User: The target is a bacterial HigA family addiction module antidote protein: MDDPITPGEVLLEEYLKPMGVSQNAMARAIGVAPGVINEIVCDRRSITLVLSIRFGAFFGQSDDFWHGLQVECDFRKLAREKKRLTDSIRPASTLGRIKDTS

The starting binder is a nanobody, numbered sequentially along its chain: QVKLQESGGGLVQPGESLTLSCAVSVRLDDLVYVGWYRQAPGKQREMVASIVARRFLMYLDSVKGRFTVSRDNTKNTVKLQMNSLKPEDTAIYYCNAEYIYNGQLSGYWGQGTQVTVSS

In silico complex, binder last:
């Protein structure tokens, strides 16, 4: 199984390169610091909702398009570690049940 | 111009299945994005299932495990297989695609197909 596709890989290979838009040109166009787009492309920075809104305006897409990709990729990366993250966590139902008596 | 035409909607009972098709006027491999959206009366349009960059599948949480989006290159259509349908799935379903031509990204929508699941 190949490594999961990252949002930065999608951004660079499927959008920026085919559109002929450099990473620096995009950064200037959306008003972010130099290198922010490169950090996303290199998977060193996550696409926050704020960045997703800026990306959506730049590409003419919904505000949450890129954040949705980021969230889904984050879940896929964490699926391999889910057991480690949750092994010691007991469901609330095992701590005693509080019935709704409203 | 990219043209999208949905088909396959209809009236079904809860638990039944439907397959929606979206016929596309350009090669499917040339789309950077294709997806299915739905809009129920009085609600905002929401993404249901999509294929990003020809290979990244995304689904609305409430349809995961029940719906499958796929490409049929033989018929040049994008399909949405909808299993275990519920009254809450009742909506107009729209095909949406993004296409890059001469460096320009453009989005396109179909006219929609009605899916009704009896309550």
């Amino acid at each position: 199984m190949d490594d999961p596709i990252t949002p930065g890989e999608v951004l660079l290979e499927e959008y920026l390169k085919p559109m002929g838009v450099s990473q620096n040109a995009m950064a200037r166009a959306i008003g972010v610091a130099p290198g922010v787009i490169n950090e996303i492309v290199c998977d060193r920075r996550s696409i926050t909702l704020v960045l997703s809104i800026r990306f959506g305006a730049f590409f003419g897409q919904s505000d949450d398009f890129w954040h949705g990709l980021q969230v889904e990729c984050d879940f896929r990366k964490l699926a391999r570690e889910k057991k480690r993250l949750t092994d010691s966590i007991r469901p609330a139902s095992t701590l005693g049940r509080i019935k709704d008596t409203s | 111009q990219v043209k999208l035409q949905e088909s396959g909607g209809g009236l079904v009972q809860p638990g039944e299945s439907l397959t929606l098709s979206c016929a596309v006027s350009v090669r499917l491999d040339d789309l950077v994005y294709v997806g299915w959206y739905r809009q129920a009366p009085g609600k905002q349009r929401e993404m249901v299932a999509s294929i990003v960059a020809r290979r990244f599948l995304m689904y609305l949480d409430s349809v995961k495990g029940r719906f499958t989006v796929s490409r049929d290159n033989t018929k040049n259509t994008v399909k949405l297989q909808m299993n275990s349908l519920k009254p809450e799935d009742t909506a107009i379903y729209y095909c949406n695609a993004e296409y890059i031509y001469n460096g320009q990204l453009s989005g396109y929508w179909g006219q929609g197909t009605q899916v009704t699941v009896s309550s």

Where do they meet?

Advisor: The site spans the target's helical residues V10, E14, Y15, P18, M19, F59, D64, F65, G68, L69, E72, C73 and R76, plus loop residues I5, G60, Q61 and S62. All structures and outcomes here are computed, with no binder made or tested.

User: What do the binder substitutions L57F and L105R do?

Advisor: In CDR2, L57 makes a backbone hydrogen bond to target R76; in CDR3, L105 rests against target Y15, M19 and F59. The variant ranks far lower than the start and has no reliable placement. Charge may suit that largely nonpolar patch poorly.

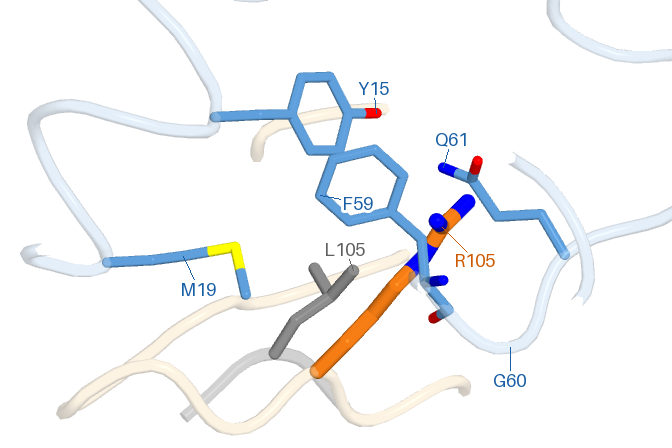
L105R is overlaid on the earlier pose near Y15, M19 and F59, with old side chains gray, new ones orange and target residues blue. Dashes in these pictures mark polar contacts in a single prediction; the description keeps to bonds found in a majority of the models.

User: And Y33N with V52I?

Advisor: Y33 in CDR1 and V52 in CDR2 both touch target F65, and V52 also meets L69. This pair ranks far lower, its position uncertain. Losing the ring or crowding position 52 could be responsible.

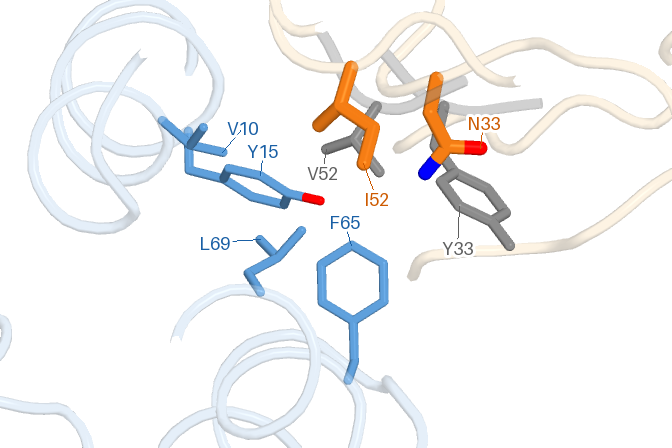
V52I and Y33N appear with target F65 and L69.

User: What about Y33D and R54N?

Advisor: Y33 lies against target F65, while R54 in CDR2 forms a salt bridge with target E14. Together they rank far lower. No dependable pose emerges, perhaps because asparagine cannot preserve the charge pair.

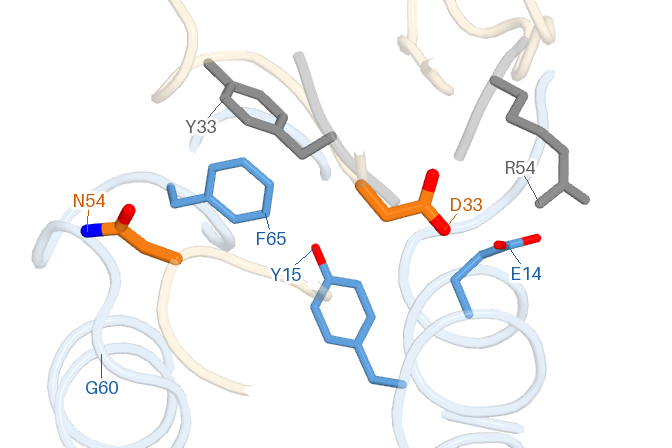
Y33D and R54N are shown with target E14 and F65.

User: How do V32I, E98N and L105N fare?

Advisor: V32 in CDR1 touches target Y15, E98 in CDR3 hydrogen-bonds to target Y15 and Q61, and L105 covers the M19 patch. The result ranks far lower, without a trustworthy pose. Disturbing three neighbors of Y15 at once may be too much.

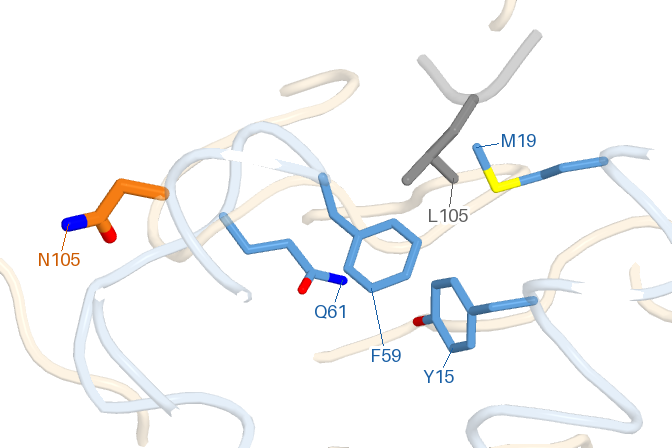
L105N is overlaid near target Y15, M19 and F59.

User: What of M58L, E98G and N102R?

Advisor: M58 in CDR2 contacts target G68 and L69, E98 bonds to target Y15 and Q61, and N102 in CDR3 has no lasting partner. Their replacement ranks far lower and leaves the docking unclear. Glycine removes side-chain contacts and may loosen the loop.

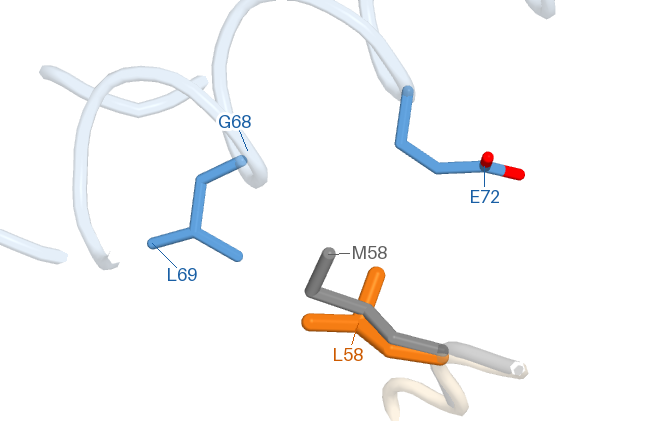
M58L is overlaid near target G68, L69 and E72.

User: And Y33W plus R54S?

Advisor: These replace the contact with target F65 and the salt bridge to target E14. The variant ranks far lower, with no credible pose. Tryptophan may be too bulky, and serine offers no charge.

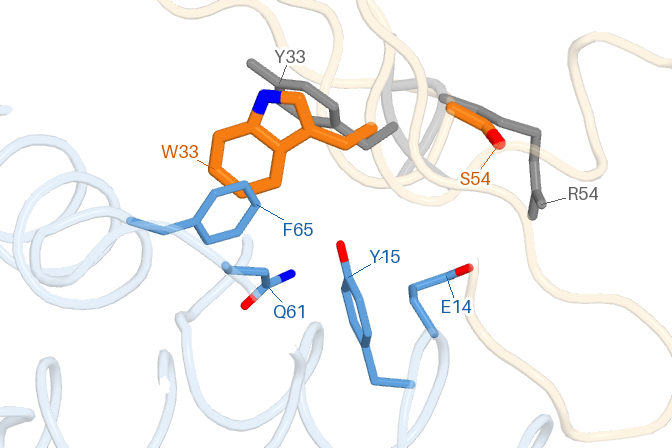
Y33W and R54S are overlaid near target E14 and F65.

User: What happens with V32R, R54K and I100K?

Advisor: V32 touches target Y15, R54 pairs with target E14, and I100 in CDR3 meets target P18 and M19. This combination ranks far lower and cannot be placed reliably. Lysine keeps position 54 positive, so charging the two nonpolar contacts seems the likelier problem.

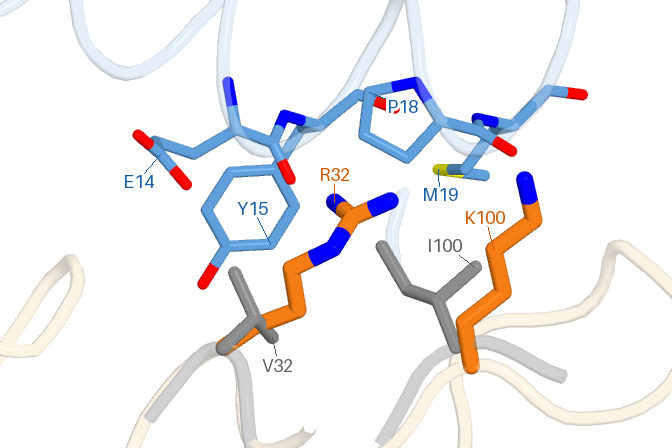
I100K and V32R are overlaid near target Y15, P18 and M19.

User: And V52I, E98G and Y99E?

Advisor: V52 sits against target F65 and L69, E98 bonds to target Y15 and Q61, and Y99 in CDR3 makes no consistent contact. The trio ranks far lower, its pose unresolved. V52I and E98G have each accompanied an earlier drop, but neither is isolated.

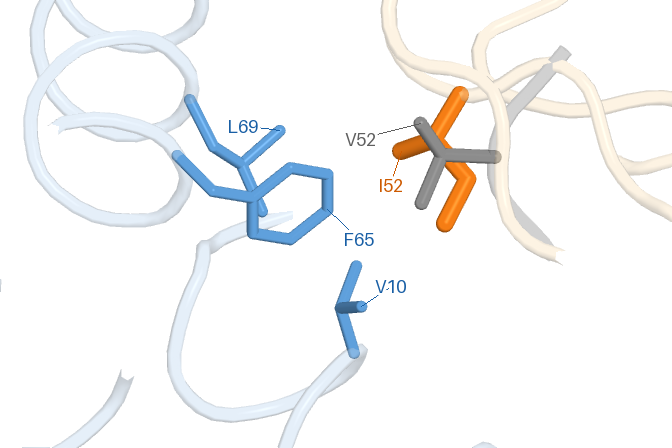
V52I appears with target V10, F65 and L69.

User: What about Y33K with R55H?

Advisor: Y33 touches target F65, and R55 in CDR2 leans on target I5. The pair ranks far lower, with uncertain geometry. Charge beside F65 may be unwelcome, or histidine too short for I5.

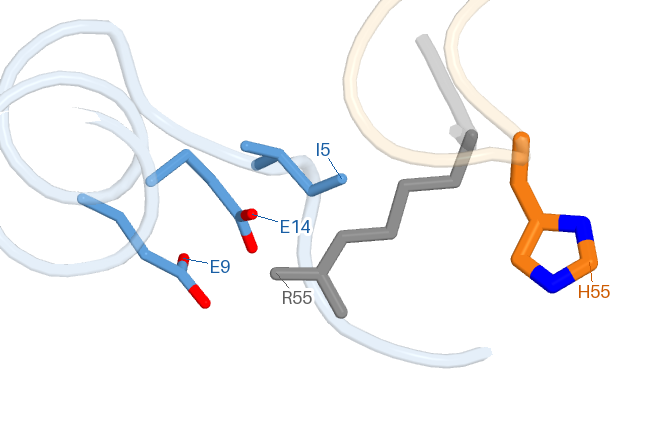
R55H is overlaid near target I5, E9 and E14.

User: And R54T with L105K?

Advisor: R54 pairs with target E14, and L105 covers target Y15, M19 and F59. Exchanging them ranks far lower and yields no convincing pose, plausibly because a salt bridge and a hydrophobic contact are both disrupted.

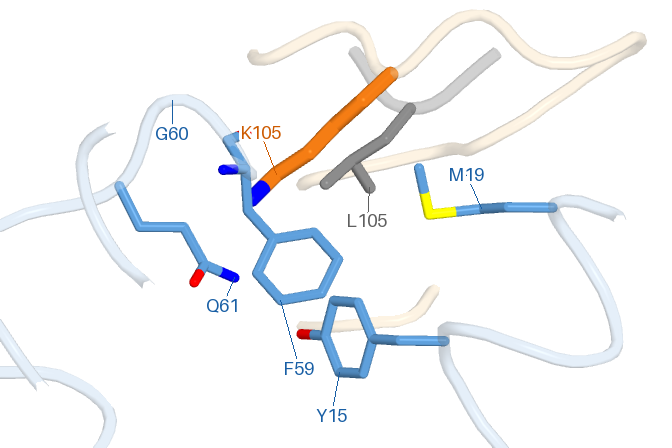
L105K is overlaid near target Y15, M19 and F59.

User: How about Y33Q and G107Q?

Advisor: Y33 touches target F65, while G107 in CDR3 has no regular partner. This variant ranks higher than the start, becoming the current lead with both substitutions. Q33 keeps the F65 contact, binder M58 gains one there, and Q107 grazes target F59, G60 and Q61. A ring at 33 appears dispensable, though either substitution could explain the gain.

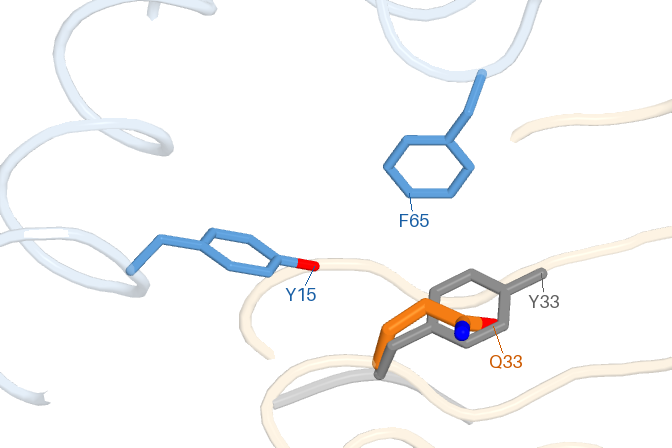
Y33Q is shown with target Y15 and F65.

User: What do F56L and E98I do?

Advisor: F56 in CDR2 contacts target I5, L69, C73 and R76; E98 bonds to target Y15 and Q61. The pair ranks higher and both carry into the current lead. L56 retains all but C73. I98 touches Q61 without hydrogen bonds, while binder Q33 now bonds to Q61, perhaps compensating.

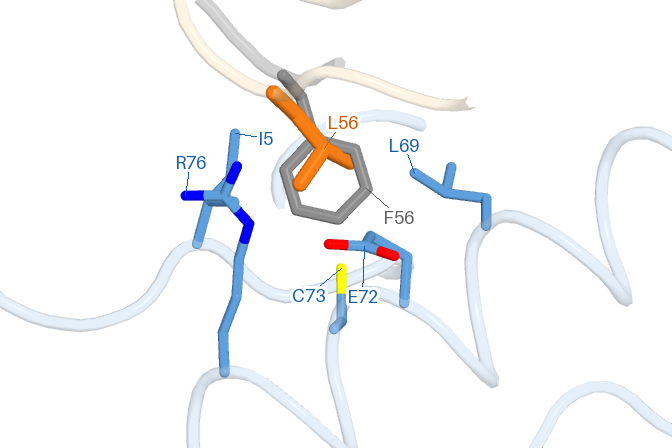
F56L appears with target I5, L69, C73 and R76.

User: And V32L with L105P?

Advisor: Both old residues touch target Y15, and L105 also meets M19. Against the current lead, this ranks far lower, with no settled pose. Proline may distort CDR3, or leucine crowd Y15.

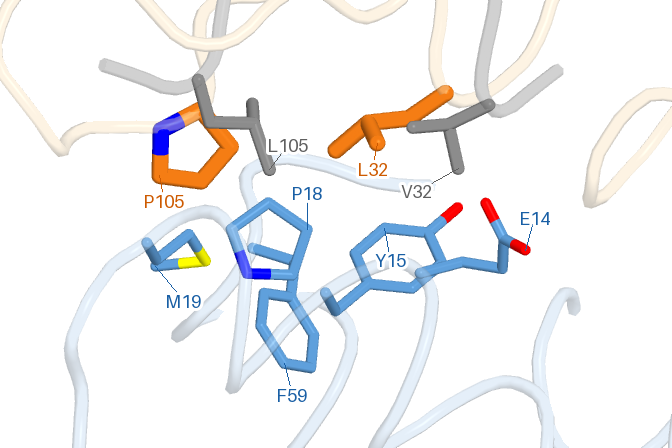
L105P and V32L appear with target Y15 and M19.

User: What about Q33E, L56F and M58L?

Advisor: Q33 bonds to target Q61 and touches F65; L56 meets target I5, L69 and R76; M58 lies along target F65, G68 and L69. The variant ranks far lower, its placement doubtful. Earlier leads contain F56, so suspicion falls more on E33's charge or L58's shape.

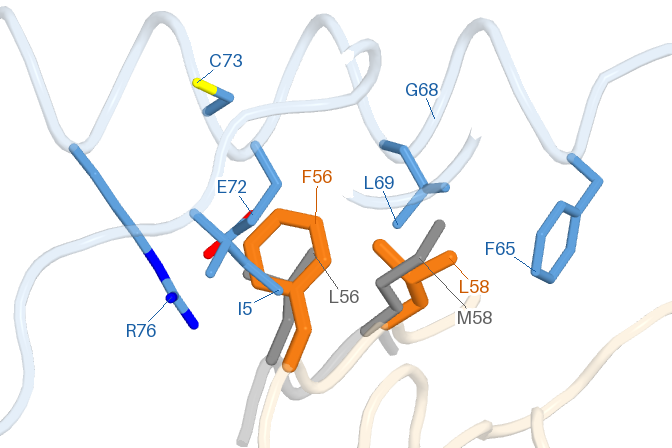
L56F and M58L appear with target I5, F65 and L69.

User: And I98V with L105R?

Advisor: I98 touches target Q61, and L105 meets target Y15 and M19. These rank far lower. R105 keeps those contacts and adds target F59, including a hydrogen bond to its backbone, but V98 loses steady contact and binder Q107 loses its bond to the target G60 backbone. Those losses, or partly burying a charge, may outweigh the additions.

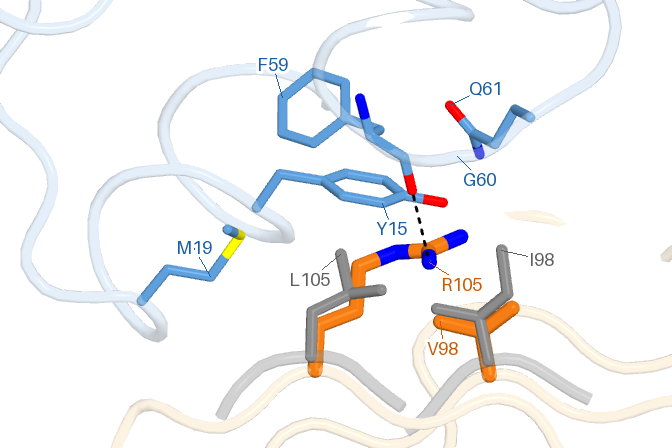
L105R and I98V appear with target Y15, F59 and Q61.

User: What do M58I, I98E and L105F give?

Advisor: M58 contacts target F65, G68 and L69, I98 touches target Q61, and L105 meets target Y15 and M19. The set ranks higher, and the current lead takes all three. I58 trades G68 for E72. E98 regains its bonds to Y15 and Q61 as binder Q33 gives up its own. F105 additionally reaches target F59, where a ring plausibly fills the nonpolar patch better, though the credit cannot be divided.

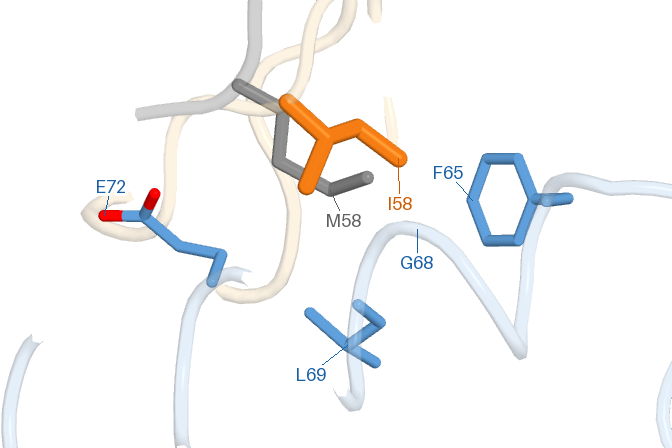
M58I is shown with target F65, G68, L69 and E72.

User: And Q33I, I58R and I100W?

Advisor: Q33 touches target F65, I58 meets target F65, L69 and E72, and I100 contacts target Y15, P18 and M19. This variant ranks far lower and lacks a dependable pose. Arginine and tryptophan may overcrowd surfaces that accommodate isoleucine.

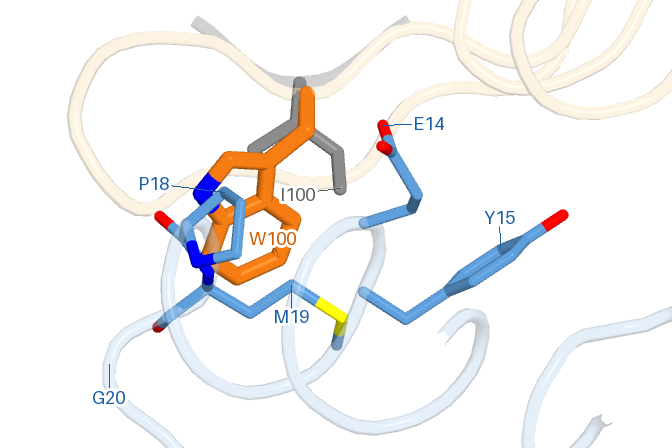
I100W is overlaid near target Y15, P18 and M19.

User: Which design is best overall?

Advisor: The one carrying Y33Q, F56L, M58I, L105F and G107Q, with E98 restored. It ranks far higher than the start, and its interface is confidently predicted: QVKLQESGGGLVQPGESLTLSCAVSVRLDDLVQVGWYRQAPGKQREMVASIVARRLLIYLDSVKGRFTVSRDNTKNTVKLQMNSLKPEDTAIYYCNAEYIYNGQFSQYWGQGTQVTVSS

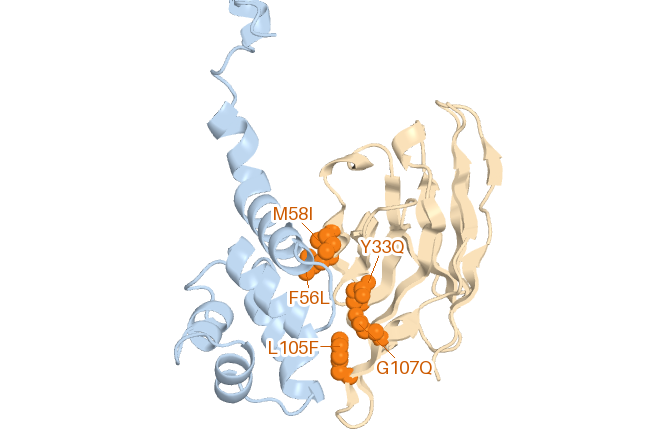
The final complex shows the target in pale blue, the binder in pale orange and changed side chains as orange spheres.

User: What does this target want from a binder?

Advisor: The predictions favor hydrophobic cover on two patches. Binder V32, I100 and F105 share the surface formed by target Y15, P18, M19 and F59. Binder V52, L56 and I58 surround target L69, with neutral Q33 joining them at neighboring F65.

Polar contacts complete the modelled interface: binder R54 pairs with target E14, R55 touches I5 and makes a backbone hydrogen bond to R76, and Q107 bonds to the G60 backbone. Binder E98 bonds to target Y15 and Q61, although isoleucine is tolerated there.

The predictions disfavor charge at binder positions 32, 33, 58, 100 and 105, tryptophan at 33 or 100, asparagine or proline at 105, glycine at 98 and replacing R54. Even conservative changes at 32 and 52 occur only in variants that rank far lower. Every variant combines substitutions, so each single-position preference remains an inference.